Designing a minibinder against a phage related protein

The target is a phage related protein from Negativicutes.

Target sequence: MDELAQIKSYLRIDEDLVEDDELLKALVEAGKRYITTATGKAYKDNDAVMRLCLTLFVAHQYNDRTMVSKNNVQEYSHSLSDILKHIESSDDYEKVAK

Starting binder sequence: SRILREYRELLARLRELAREIGANLDLIFRFIEAEEGEEDVSSLLHGLIISIANSAIRRGKATEDFMRRLNEVYEAWKEVRRRARQ

Computed backbone of the complex, before any changes:
């Protein structure tokens, strides 16, 4: 399944609504780099925890840009931080060279 | 599968605990509910337990009773994972 389509599903954005697709693609790319920078670990394709972390990043950034309410944005930020720390401390992920 | 059903039961218990502390973790729950792989569900549940624990601490709701009940789910998760890997 297309990575963008999965993220739109989790964000409850109809697949036919393509207005924000370029923004979402940019957020996906930024999210993978952000996760690598924040954890020191290479982004692992097809890893469930990595996909969740990426989805939380995109949800946080997208809702912050497009919503007037802050309640979900703060919870996404806290959840993202928790999952990032989990990835950072886990031996299941490959460290990146600096 | 039996293992996946047991993981789903733990997810339901975690949903109740998250509701008690008022944590809005709907995205994480929906993500896990859509996952069909036993190992993937297992690793996501571990992350969810950590997130609930930290959320309880941040909200000042990590009472001894709450943390004991959360730890019971964590211990059950470890047992299910142990059996899944035999």
């Amino acid at each position: 399944m297309d990575e963008l389509a999965q993220i739109k599903s989790y964000l409850r954005i109809d697949e036919d609504l393509v207005e924000d697709d370029e923004l979402l693609k940019a957020l996906v790319e930024a999210g993978k780099r952000y996760i690598t920078t924040a954890t020191g670990k290479a982004y692992k394709d097809n890893d469930a925890v990595m996909r969740l972390c990426l989805t939380l990043f995109v949800a946080h950034q997208y809702n912050d840009r497009t919503m007037v309410s802050k309640n979900n944005v703060q919870e996404y930020s806290h959840s993202l931080s928790d999952i990032l720390k989990h990835i950072e401390s886990s031996d299941d992920y490959e460290k990146v060279a600096k | 599968s039996r293992i996946l059903r047991e993981y789903r039961e733990l997810l339901a218990r975690l949903r109740e605990l998250a509701r008690e502390i008022g944590a809005n973790l709907d995205l994480i729950f929906r993500f896990i509910e859509a996952e069909e792989g036993e190992e993937d569900v297992s690793s996501l549940l571990h992350g969810l337990i950590i997130s609930i624990a930290n959320s309880a601490i941040r909200r000042g709701k990590a009472t001894e009773d709450f943390m004991r009940r959360l730890n019971e789910v964590y211990e059950a998760w470890k047992e299910v994972r142990r059996r899944a890997r035999q």

Every structure and outcome here comes from computation, not from an experiment.

Design 1. Do lysine in place of Arg30 and alanine in place of Leu44 compromise the binder's recognition of the target?

Result: Yes, predicted recognition is far poorer than for the starting binder, which remains the reference, the best design so far. Arg30 hydrogen-bonds to the backbone of target Ser9 and Tyr10, while Leu44 rests against target Ala48, Val49 and Leu52. Shorter side chains may weaken both anchors, but the variant cannot be placed reliably.

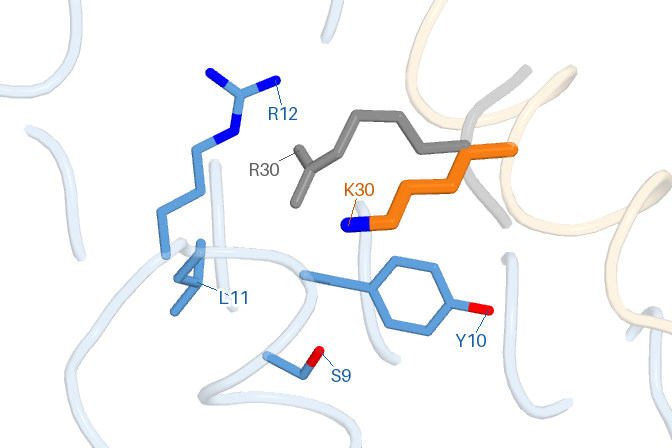
Lysine (orange) in place of Arg30 (gray), with target Ser9, Tyr10 and Arg12 (blue). Throughout, dashed lines are the polar contacts of just the one model drawn; some don't hold up in repeat predictions, and the text doesn't count them.

Design 2. How would serine in place of Leu44 and histidine in place of Ile50 change the interaction?

Result: It is predicted to weaken greatly. In the reference, Leu44 covers a hydrophobic patch and Ile50 leans on target His86. A small polar serine probably suits that patch poorly, although no dependable bound structure emerges and either substitution could be responsible.

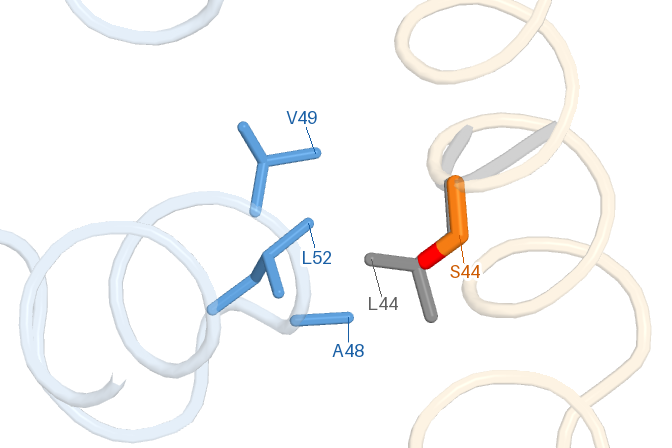
Serine in place of Leu44, overlaid on the reference pose, with target Ala48, Val49 and Leu52.

Design 3. Is aspartate in place of Arg30, with leucine in place of Arg58, a gain or a loss for binding?

Result: A large predicted loss. The variant's placement is uncertain, but leucine cannot reproduce Arg58's salt bridge to target Asp82 or its hydrogen bond to target His78. Nor can an aspartate side chain donate the hydrogen bonds that Arg30 offers the target backbone.

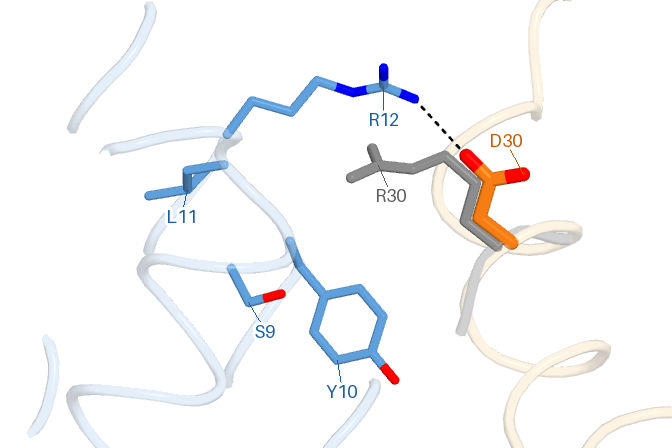
Aspartate in place of Arg30, with target Ser9, Tyr10 and Arg12.

Design 4. What is the predicted binding consequence of methionine in place of Phe31 and valine in place of Gly47?

Result: Improvement. Met31 keeps the ring's contacts with target Tyr10, Arg51 and Leu52 and adds Thr55. Gly47 only grazes the target, whereas valine fits against its Val49, Ile83 and His86. Filling that space plausibly outweighs losing the salt bridge from binder Asp26 to target Arg12. Both substitutions enter the reference.

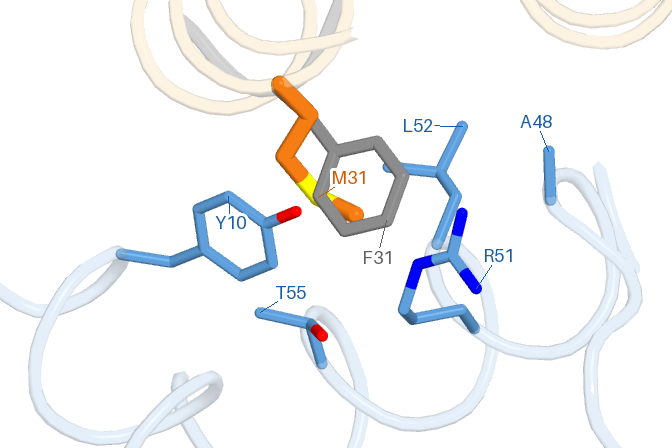
Methionine in place of Phe31, with target Tyr10, Arg51, Leu52 and Thr55.

Design 5. Which tag fits glutamine in place of Ile28 with isoleucine in place of Met31: better, worse or tie?

Result: A predicted tie, so the reference stands. Gln28 retains contact with target Leu52 and adds a hydrogen bond to target Ser79. Ile31 loses target Arg51 but keeps Tyr10, Leu52 and Thr55. The differences may be minor, or may cancel.

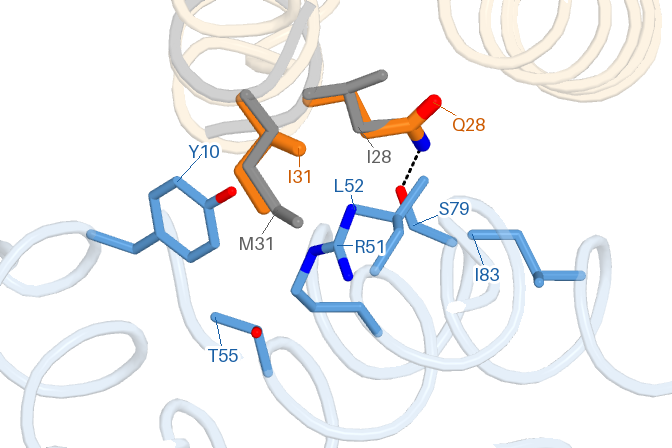
Isoleucine in place of Met31 and glutamine in place of Ile28, with target Tyr10, Leu52 and Ser79.

Design 6. Which is expected to bind more tightly, the reference or a variant with phenylalanine in place of Arg30 and leucine in place of Val47?

Result: The reference, by far. Phenylalanine cannot make Arg30's hydrogen bond to the backbone of target Tyr10, and leucine may be too bulky beside target Val49, Ile83 and His86. There is no trustworthy complex in which to check either idea.

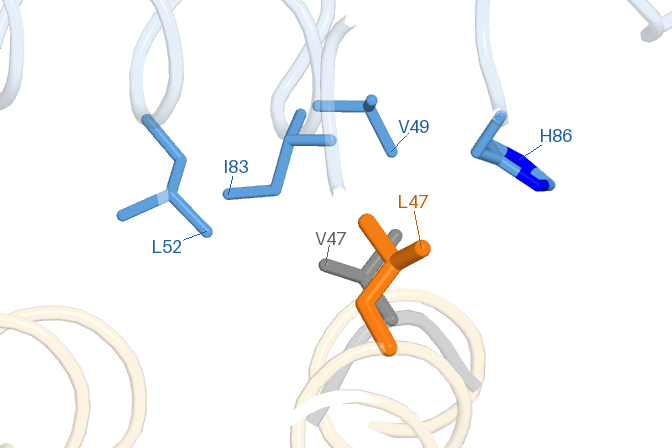
Leucine in place of Val47, with target Val49, Leu52, Ile83 and His86.

Design 7. Do isoleucine in place of Leu27 and glutamine in place of Ile28 compromise recognition?

Result: No, predicted recognition is about the same, and the reference is kept. Ile27 holds on to target Leu56 and Tyr76 but gives up Tyr10 and Thr55, which suggests those two contacts are dispensable. Gln28 meets target Leu52, as isoleucine does.

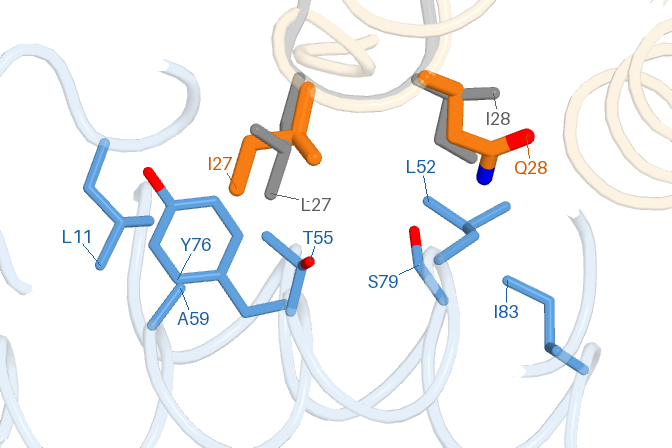
Isoleucine in place of Leu27 and glutamine in place of Ile28, with target Leu52, Thr55 and Tyr76.

Design 8. How would leucine in place of Arg58 and tyrosine in place of Arg59 change the interaction?

Result: The prediction is a sharp weakening. The two arginines form salt bridges with target Asp82 and Glu75, respectively. Neutral replacements presumably leave this acidic surface without its partners, though the variant settles into no reliable arrangement.

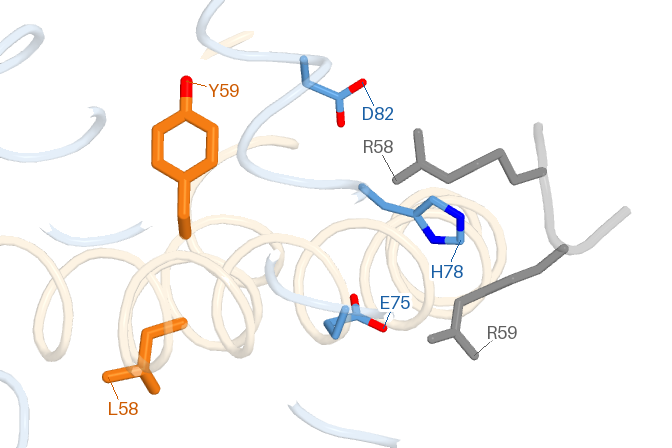
Leucine and tyrosine in place of Arg58 and Arg59, overlaid on the reference pose, with target Glu75, His78 and Asp82.

Design 9. Is phenylalanine in place of Met31, with valine in place of Ser51, a gain or a loss?

Result: A predicted gain, and both are carried forward. Ser51 merely brushes target Asp82, while valine lies against target Ser79 and Ile83. The returning Phe31 gives up target Thr55, and binder Asp26 regains its salt bridge to target Arg12. Either the added nonpolar contact or the restored bridge could contribute.

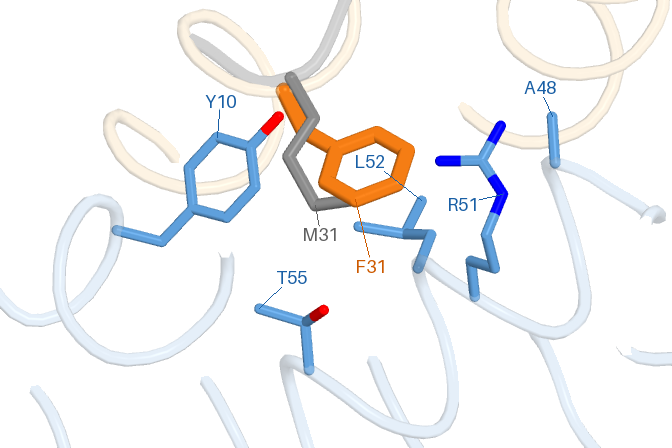
Phenylalanine in place of Met31, with target Tyr10, Arg51, Leu52 and Thr55.

Design 10. What verdict describes the computed effect of lysine in place of Ile50 and glutamate in place of Ser55?

Result: Improvement. Lys50 exchanges isoleucine's packing against target His86 for a hydrogen bond, which may help. Ser55 scarcely reaches target Glu75, and Glu55 sits near the similarly charged target Asp82, normally a liability. The contacts therefore explain this outcome only partly. The variant becomes the reference.

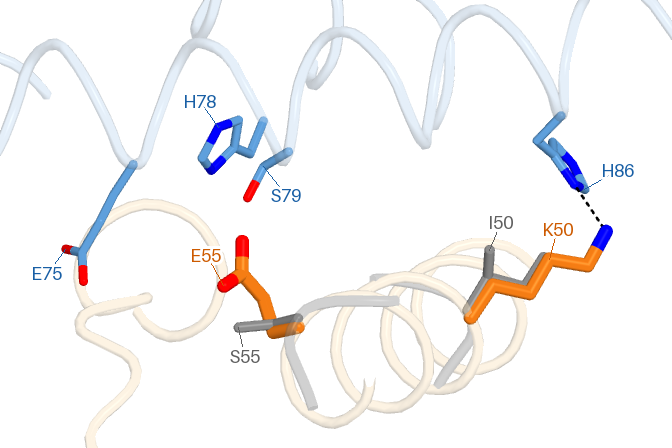
Glutamate in place of Ser55 and lysine in place of Ile50, with target Glu75, His78, Ser79 and His86.

Design 11. Is histidine in place of Ala23, with phenylalanine in place of Arg30, better, worse or a tie?

Result: Worse, as modelled. Binder position 23 hardly engages the target either way. Phe30 still touches target Tyr10 but lacks the hydrogen bond to its backbone, and binder Asp26 loses its salt bridge. These losses seem to outweigh removing a positive charge near target Arg12.

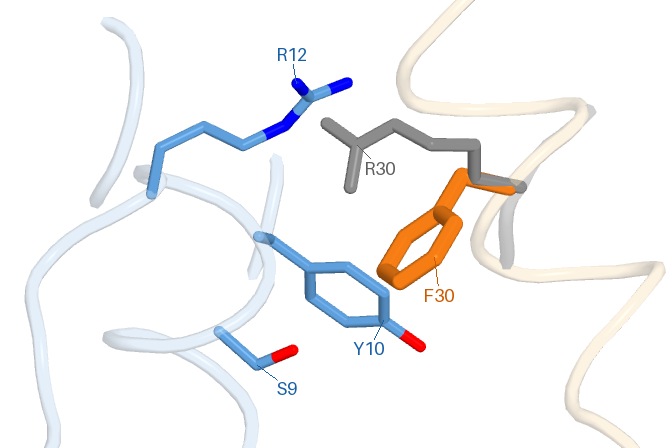
Phenylalanine in place of Arg30, with target Ser9, Tyr10 and Arg12.

Design 12. Which is predicted to bind more tightly, the reference or a variant with threonine in place of Asn24 and glutamine in place of Glu35?

Result: Neither; they look equivalent, so the reference stays. Thr24 keeps hydrogen bonding to target Glu75 but not to Asn72. Gln35 turns the salt bridge with target Arg51 into a hydrogen bond, apparently an adequate replacement.

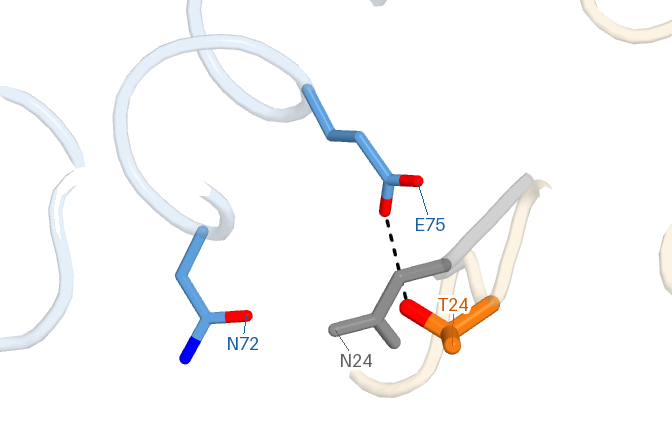
Threonine in place of Asn24, with target Asn72 and Glu75.

Design 13. Do isoleucine in place of Phe31 and lysine in place of Arg58 compromise recognition?

Result: Yes, predicted recognition suffers. Ile31 trades target Arg51 for Thr55, and the salt bridge from binder Asp26 disappears. Lys58 still pairs with target Asp82 but no longer lies against target His78. Either substitution could carry the cost.

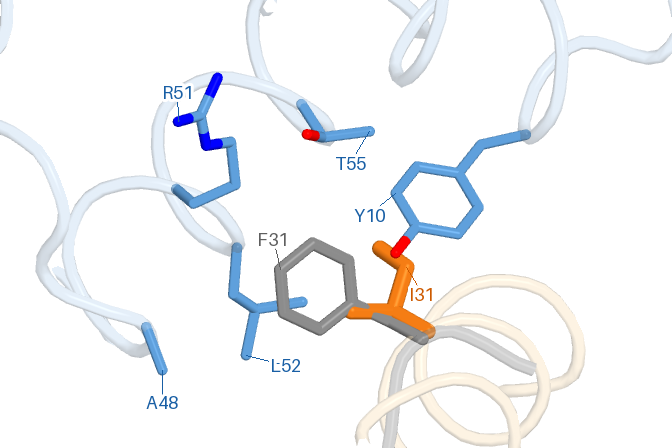
Isoleucine in place of Phe31, with target Tyr10, Arg51, Leu52 and Thr55.

Design 14. How would glutamine in place of Glu35 and lysine in place of Arg59 change the interaction?

Result: Little change is predicted, and neither is adopted. Gln35 again hydrogen-bonds to target Arg51 instead of forming a salt bridge. Lys59 preserves arginine's pairing with target Glu75, suggesting that either positive side chain can serve there.

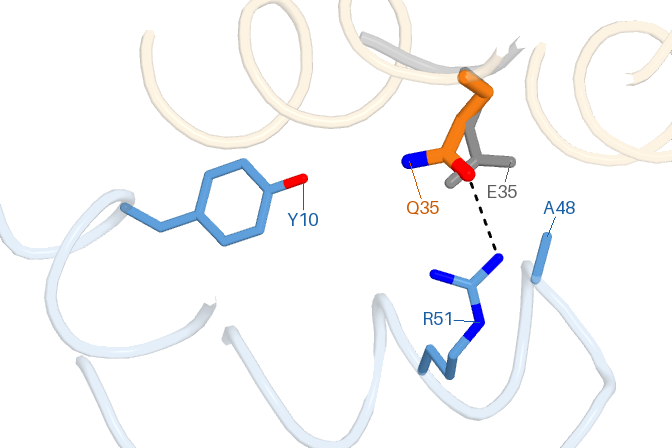
Glutamine in place of Glu35, with target Tyr10, Ala48 and Arg51.

Design 15. Is methionine in place of Phe31, with alanine in place of Val47, a gain or a loss?

Result: A loss, by prediction. Ala47 reaches target His86 but no longer Val49 or Ile83. Met31 adds target Thr55, while binder Asp26 loses its salt bridge. The same methionine substitution accompanies a gain in design 4, so the smaller residue at 47 is a plausible cause, though methionine may also cost something.

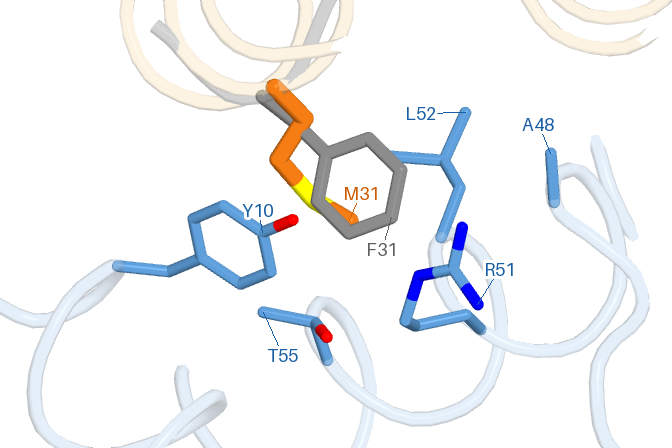
Methionine in place of Phe31, with target Tyr10, Arg51, Leu52 and Thr55.

Design 16. What is the expected consequence of isoleucine in place of Phe31 and threonine in place of Val51?

Result: Decline. Ile31 again exchanges target Arg51 for Thr55, with loss of the salt bridge from binder Asp26. Thr51 rests on target Ser79, which valine only skims in this reference, but that apparently does not compensate.

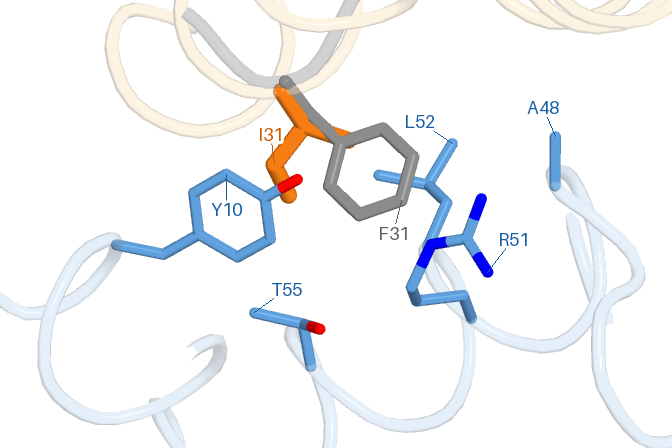
Isoleucine in place of Phe31, with target Tyr10, Arg51, Leu52 and Thr55.

The best overall is design 10, with a confidently modelled interface and far better predicted binding than the start. It carries valine in place of Gly47, lysine in place of Ile50, valine in place of Ser51 and glutamate in place of Ser55.

Final binder sequence: SRILREYRELLARLRELAREIGANLDLIFRFIEAEEGEEDVSSLLHVLIKVIANEAIRRGKATEDFMRRLNEVYEAWKEVRRRARQ

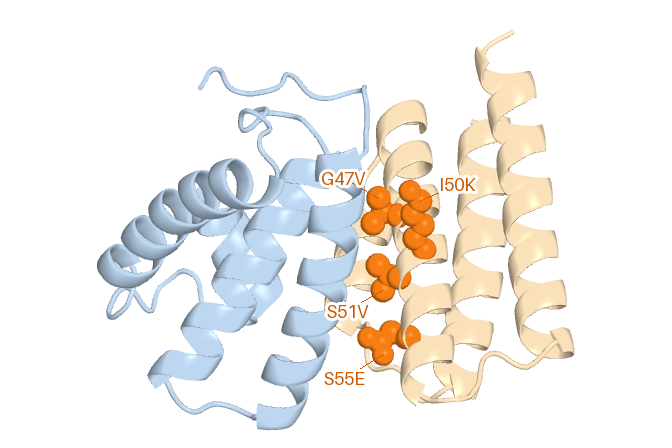
The final complex, with the target pale blue, the binder pale orange and side chains that differ from the start as orange spheres.

What does this target want from a binder? Because substitutions come in pairs, preferences at single positions are inferences. The predictions favor a hydrophobic center, with binder Leu27, Phe31, Leu44 and Val47 covering target Tyr10, Val49, Leu52, Leu56 and Ile83. Valine appears the best size at binder position 47, and only designs with Phe31 show the bridge from binder Asp26 to target Arg12. Binder Val51, Lys50 and Glu55 also accompany gains.

Around that center, the predictions favor binder Arg30 to hydrogen-bond to the target backbone, and Arg58 plus arginine or lysine at 59 to meet target Asp82 and Glu75. They tolerate binder Thr24, Ile27, Gln28 and Gln35. They disfavor designs that replace Arg30, shrink Leu44, put alanine or leucine at 47, or remove the positive charges facing the target's acidic surface.